Engineer: The target is a deoxynucleoside kinase domain-containing protein from Bacillota, and the binder is a 69-residue minibinder.

Target: MENQNSVQIVVDGVTGVGKSSLVKIISEEFGLKPFNEMFDDENRLLHKFFYDRERWAFPMQTNFLTNRFKQYKQAMKIGRAVMDRSIYSDRIFARMYLEQGYLSTEEYAVYKNLLYTLLEQIYPPHLLVYLKVDTDEAIRRIHKRGRPDEIAVEREYWDMLNQFYENNYKDFNLGKLLKIEVDHLDYVHLYEDKAFILNQIKQALNSNEKYIV

Starting binder: MSLAEIMEDFLESLEQDLKEQLEKTGDPNDPKAQRLKRQIKLVEPIIEFAKENDDESDNLYIFEGFDLS

The predicted pose of the binder on its target:
């Protein structure tokens, strides 16, 4: 069953893995409208969360979830879109905040109920592309990119984020998944690597299999 | 839709689910009904906060997901 109004491709992966670059490449190759990861910090909840994480994590996370839902519905209405992350990865961050003690188990249970209530109102992307990278390579790419806020973050955070990403996609059943190990790929600068990743994506879009390596 | 509107719709769905569960079981101490009551109590303050701080403009910012640290 094809839903022609659903998002074509969602690109997901840990910070620094190259999602935005791949979204641009996919947009140009397949003629898709790109959607960057964007949030409306309405009510200044992100700021409040930074100041007092345990008090504001739950309102902040519900705000992010609803913004991802709104953005996804806009992209779904267009249909021919490629997104840099989406509502389908939102639970990764909520689960991390639960692990860090910023969300209580009751708050997390409400979050999950809200998430699945919203998911009932949308269709999954035709393809979710998960870019997998080892933590060491992710850190190397983050440092090469040179964003000061990212460089200041300790290794333990990147390890945790990578583990939560892997756990989320280990048994992913919310849509069709293509997992690409990108530790040794430079699809921005090397034509062969770009051609390889685009071919994997093209094959996955035409496949009936739900999990493709 | 605003945060307040989305959360109000969610609250209405929780309240309807609670009503249906209580009618089905006839038991105010039903475990599912008790969970729904707790969820409603967690949602209500978010709606109040969102209404007090509601803004008409849709201001979208690019965010990487880790800038919270």

Where does it sit?

Analyst: Its two helices lie against target helices around Phe58 to Lys70 and Glu106 to Thr117, and its tail reaches toward Thr15 and Tyr97. Every structure and outcome here is a computed prediction, with nothing measured in an assay.

Engineer: Take the binder swaps F49Y/Y61F. Phe49, in helix 2, rests on target Asn43, Leu45, Lys48 and Trp56; Tyr61, in the tail, grazes target Glu37, Met38 and Phe39.

Analyst: Predicted binding is about level, so the starting design remains the parent. The pose shifts, and both new rings only skim the target.

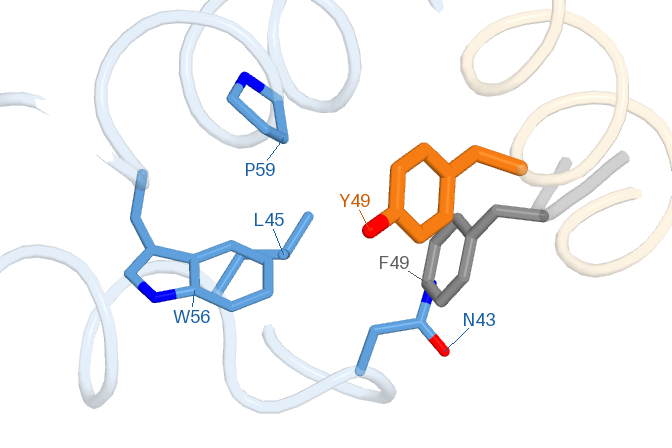
F49Y near target Asn43, Leu45 and Trp56, with the old side chain gray, the new orange and target residues blue. The close-ups each come from a single predicted structure, whose polar contacts are dashed; the description keeps to bonds found in a majority of the models.

Engineer: What about L3F? Binder Leu3, in helix 1, lies against target Asn63 and Thr66.

Analyst: A large predicted gain makes this the parent. Phe3 keeps both contacts and adds target Thr62, which binder Met7 now also reaches, though binder Met1 loses a backbone hydrogen bond to target Lys70. The broad ring probably covers this surface more fully.

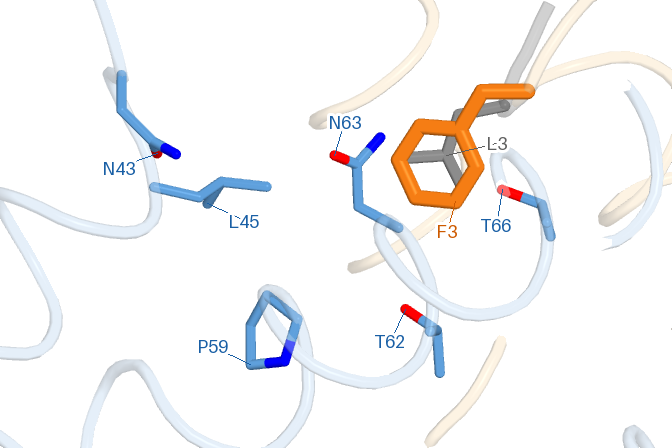
L3F beside target Thr62, Asn63 and Thr66.

Engineer: And F10K? Binder Phe10, in helix 1, covers target Val110, Asn113, Leu114 and Thr117.

Analyst: The predicted loss is large, and no reliable pose emerges. A flexible, charged lysine likely makes a poor substitute for a ring on this largely nonpolar patch.

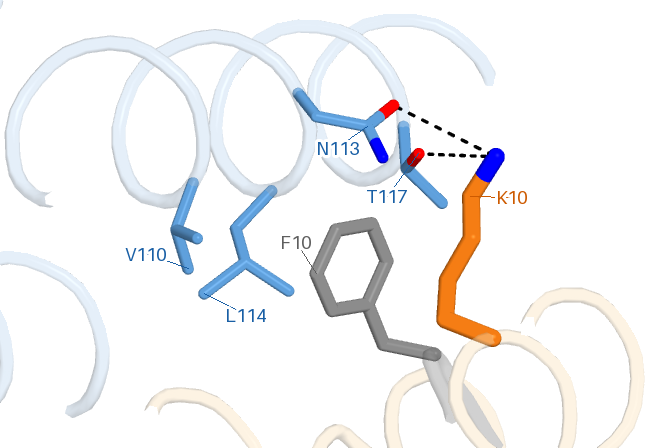
F10K with target Val110, Asn113, Leu114 and Thr117.

Engineer: F10I/F66Y replaces that same ring and the tail's Phe66, which touches target Asp149.

Analyst: Again a large predicted loss, with the binder's placement uncertain. Isoleucine may be too small for the patch, but the added hydroxyl at 66 could also contribute.

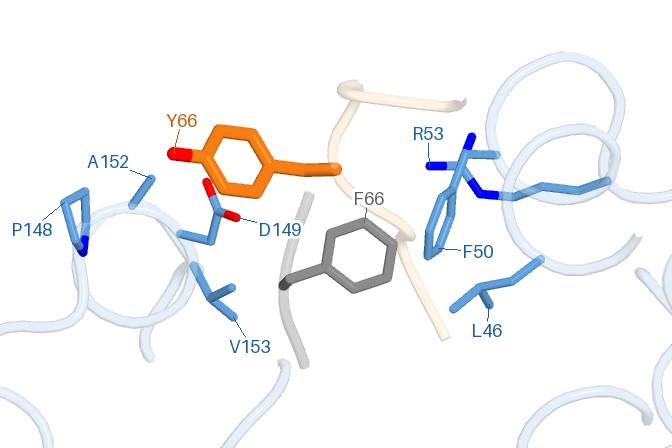
F66Y overlaid on the parent's pose, near target Leu46 and Asp149.

Engineer: How does F3H/L14I fare? Binder Phe3 sits on target Thr62, Asn63 and Thr66, while Leu14, further along helix 1, brushes target Asn113.

Analyst: It brings a large predicted loss and no dependable pose. Histidine is smaller and more polar, and branched isoleucine suits helices less than leucine does; either might be responsible.

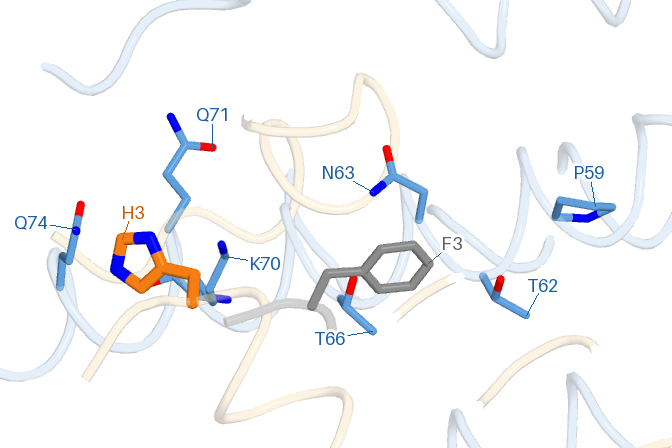
F3H overlaid on the parent's pose, near target Thr62, Asn63 and Thr66.

Engineer: What does F3Y do against those same three target residues?

Analyst: The prediction hardly moves, and the parent stays. Tyr3 preserves the packing and hydrogen-bonds to target Thr62 and the Pro59 backbone. Those bonds may only repay the cost of taking the hydroxyl out of water.

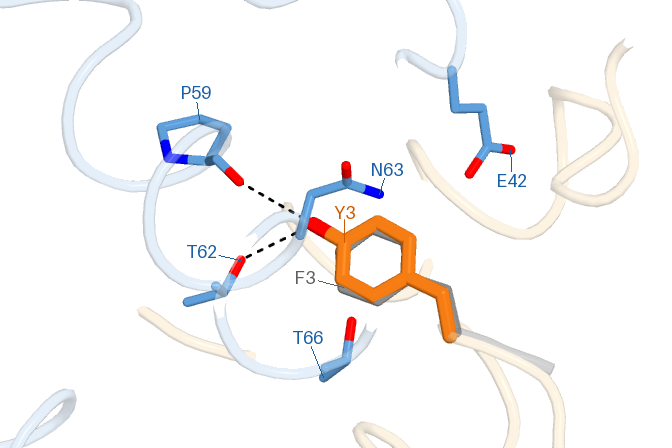
F3Y beside target Pro59, Thr62, Asn63 and Thr66.

Engineer: Consider M1I/F63N. Binder Met1 grazes target Lys70, and the tail's Phe63 grazes target Leu46.

Analyst: Neither a predicted gain nor a loss. Ile1 settles against Lys70, and the binder's Asn63 finds no lasting partner. Both old side chains were probably contributing little.

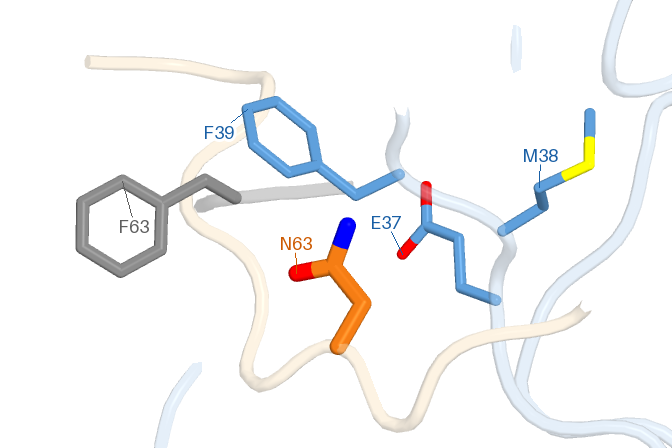
F63N near target Glu37, Met38 and Phe39.

Engineer: And Q39L/F49E, both in helix 2? Gln39 touches target Val110, and Phe49 lies on target Leu45 and Trp56.

Analyst: That pair gives a large predicted loss, without a trustworthy pose. A charge beside leucine and tryptophan is a plausible cause, but removing the glutamine's amide could matter too.

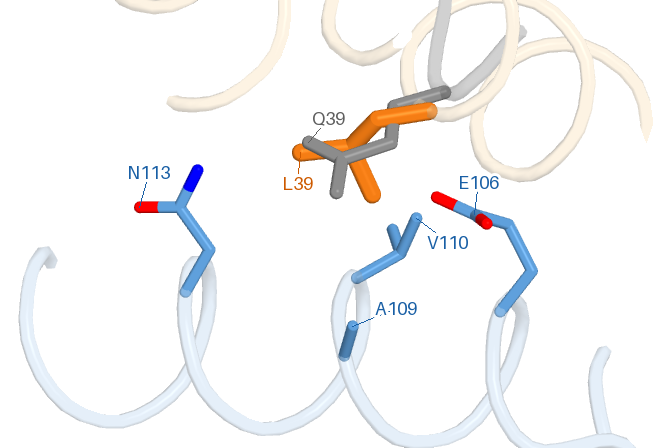
Q39L overlaid on the parent's pose, near target Val110 and Asn113.

Engineer: F3L/Q39L changes the ring on target Thr62, Asn63 and Thr66, along with the glutamine on target Val110.

Analyst: The predicted loss is large, and the pose is unresolved. Returning to Leu3 presumably gives up the earlier gain, so Q39L's own effect remains unclear.

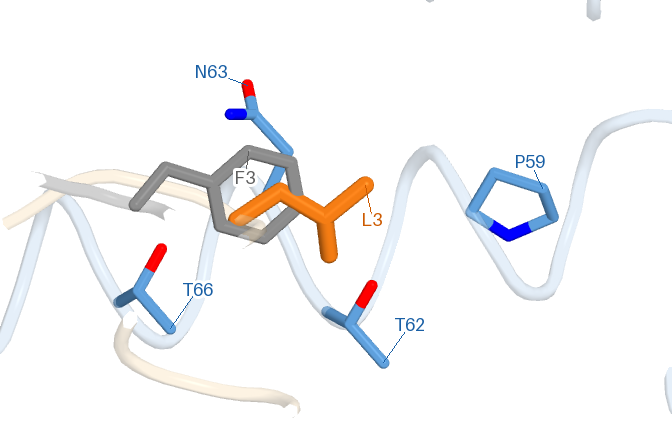
F3L overlaid on the parent's pose, near target Thr62, Asn63 and Thr66.

Engineer: What about I46V/F63K? Binder Ile46, in helix 2, meets target Phe58 and Pro59; binder Phe63 skims target Leu46.

Analyst: This is a clear predicted gain, and both swaps enter the parent. Val46 keeps the same partners, while Lys63 lies on target Phe64 despite the like charge of target Arg68 nearby. Binder Leu60 and Ile62 pick up target Gln71 and Phe39, respectively. A better-seated tail may explain it, though neither swap can be credited alone.

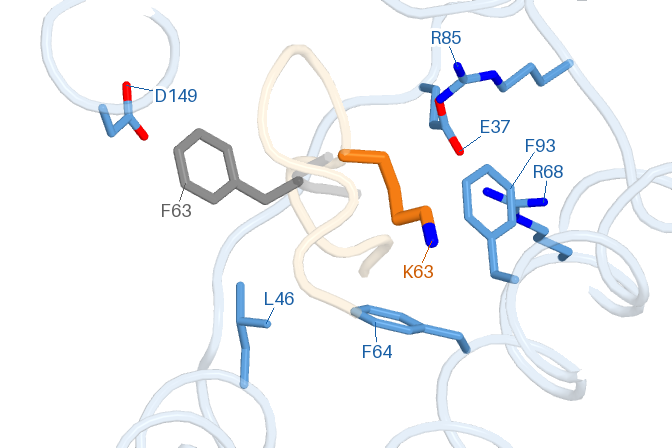
F63K near target Phe64, Arg68 and Phe93.

Engineer: Take D54P/S69N. Binder Asp54, in the loop after helix 2, has no stable partner; terminal Ser69 rests on target Tyr97 and hydrogen-bonds to it through the backbone.

Analyst: Predicted binding holds steady, so the parent is kept. Pro54 also has no partner, and Asn69 bonds to target Gln61 and touches Phe64 and Phe93. The pose shifts and sheds contacts elsewhere, perhaps cancelling any benefit.

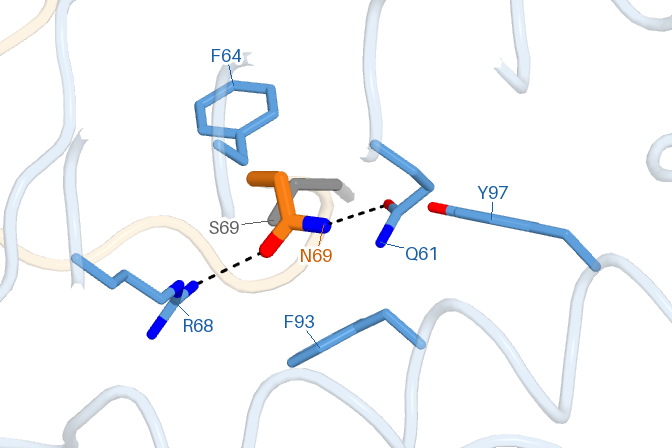
D54P/S69N at binder position 69, near target Gln61, Phe64 and Tyr97.

Engineer: And S69N alone, replacing that serine on target Tyr97?

Analyst: Essentially no predicted change. Asn69 hydrogen-bonds to target Gln61 and Arg68 and lies on Phe64 and Phe93, apparently trading one foothold for another.

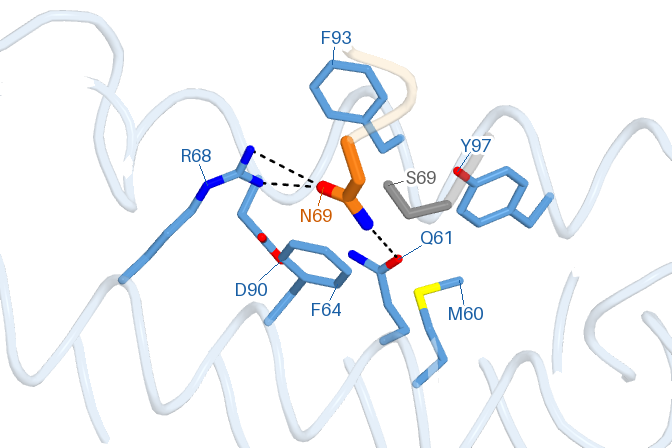
S69N near target Gln61, Phe64, Arg68 and Phe93.

Engineer: F49W/S69N also swaps the binder ring on target Asn43, Leu45, Lys48 and Trp56. What then?

Analyst: It comes out even with the parent in the predictions. Trp49 keeps those partners, suggesting room for a bigger ring. The pose shifts, and Asn69 only brushes target Glu37 and Arg85.

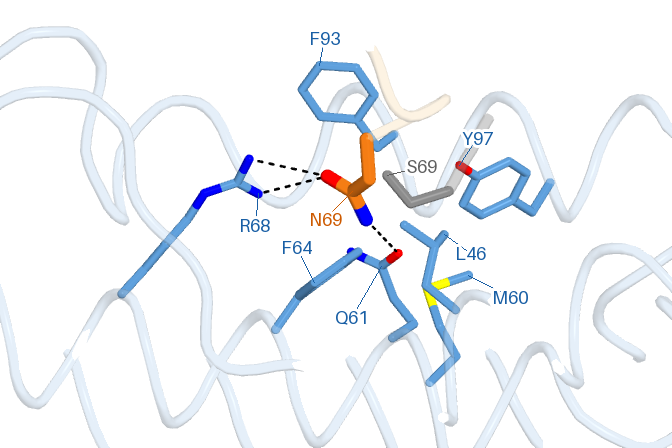
F49W/S69N at binder position 69, with target Gln61, Phe64 and Tyr97.

Engineer: What of S2T? Binder Ser2, just before helix 1, has slight contact with target Lys70.

Analyst: The predicted result is a tie. Thr2 is just as peripheral, so its extra methyl probably has little to press against.

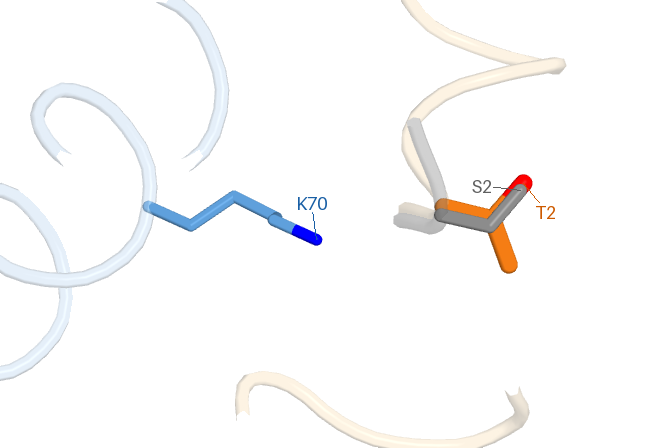
S2T beside target Lys70.

Engineer: And D67G? The tail's Asp67 hydrogen-bonds to target Thr15, forms a salt bridge with Arg85 and touches Phe93.

Analyst: No appreciable predicted loss, or gain. Gly67 keeps none of those interactions, and the contacts don't explain why that costs so little.

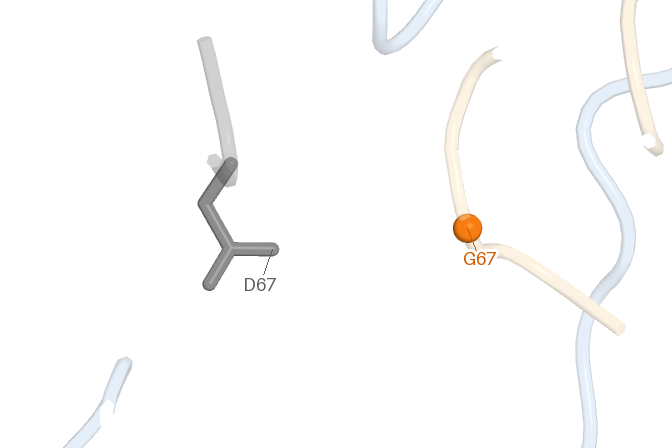
D67G, with no target residue close enough to draw.

Engineer: Consider F3I/L60E. Binder Phe3 covers target Thr62, Asn63 and Thr66. The tail's Leu60 touches target Asn67 and Gln71, and pairs backbones with Phe39 and Asp40.

Analyst: A large predicted loss follows. Ile3 touches Thr66 and Asn67 instead, and binder Met7 also leaves Thr62. Glu60 retains the backbone bonds but loses the packing. Reduced coverage at either position could be the cause.

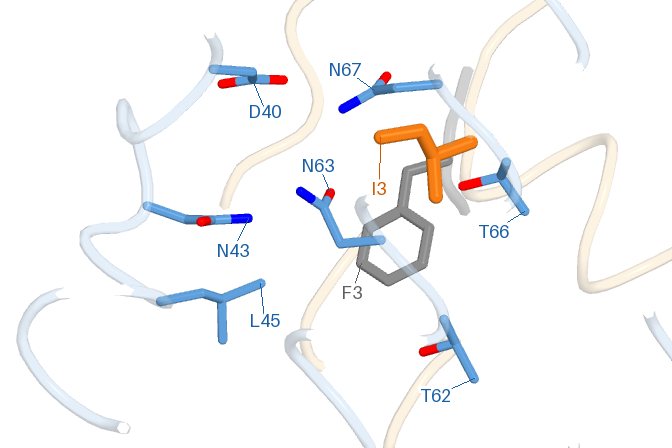
F3I near target Thr62, Asn63, Thr66 and Asn67.

Engineer: How about K63L? Binder Lys63 lies on target Phe64, close to the positive Arg68.

Analyst: Predicted binding is much the same. Leu63 avoids the like charge and touches target Phe93 instead, suggesting that the earlier gain doesn't depend on lysine's charge.

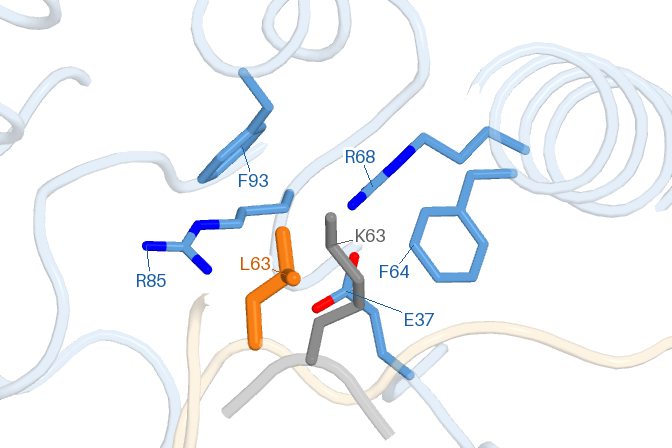
K63L near target Phe64, Arg68 and Phe93.

Engineer: Which design is best overall?

Analyst: The one carrying L3F/I46V/F63K, a large predicted gain over the start, with a confidently modelled interface.

Final binder: MSFAEIMEDFLESLEQDLKEQLEKTGDPNDPKAQRLKRQIKLVEPVIEFAKENDDESDNLYIKEGFDLS

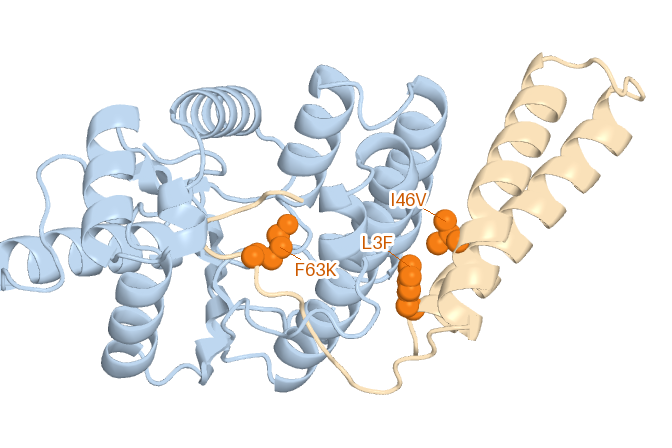
The final complex, with the target pale blue, the binder pale orange and side chains that differ from the start as orange spheres.

Engineer: So what does this target want from a binder?

Analyst: The predictions favor two aromatic anchors on helix 1: phenylalanine or tyrosine at 3, over target Thr62, Asn63 and Thr66, and phenylalanine at 10, over target Val110 and Leu114. Binder Ile6 and Met7 pack between them.

On helix 2, they support an aromatic at 49 against target Leu45 and Trp56, and a compact nonpolar side chain at 46 against Phe58 and Pro59. Binder Arg38 and Gln39 supply modelled polar contacts to target Glu106 and Asn113. In the tail, Val46's companion swap to lysine at 63 is interchangeable with leucine, and positions 67 and 69 tolerate change. Binder Leu60 and Ile62 pair backbones with the target loop around Phe39.

The predictions argue most directly against lysine at 10 and a return to leucine at 3. Histidine or isoleucine at 3, isoleucine at 10, leucine at 39 and glutamate at 49 or 60 also warrant caution, though each appears only alongside another swap. Extra hydrogen bonds alone bring no predicted gain here.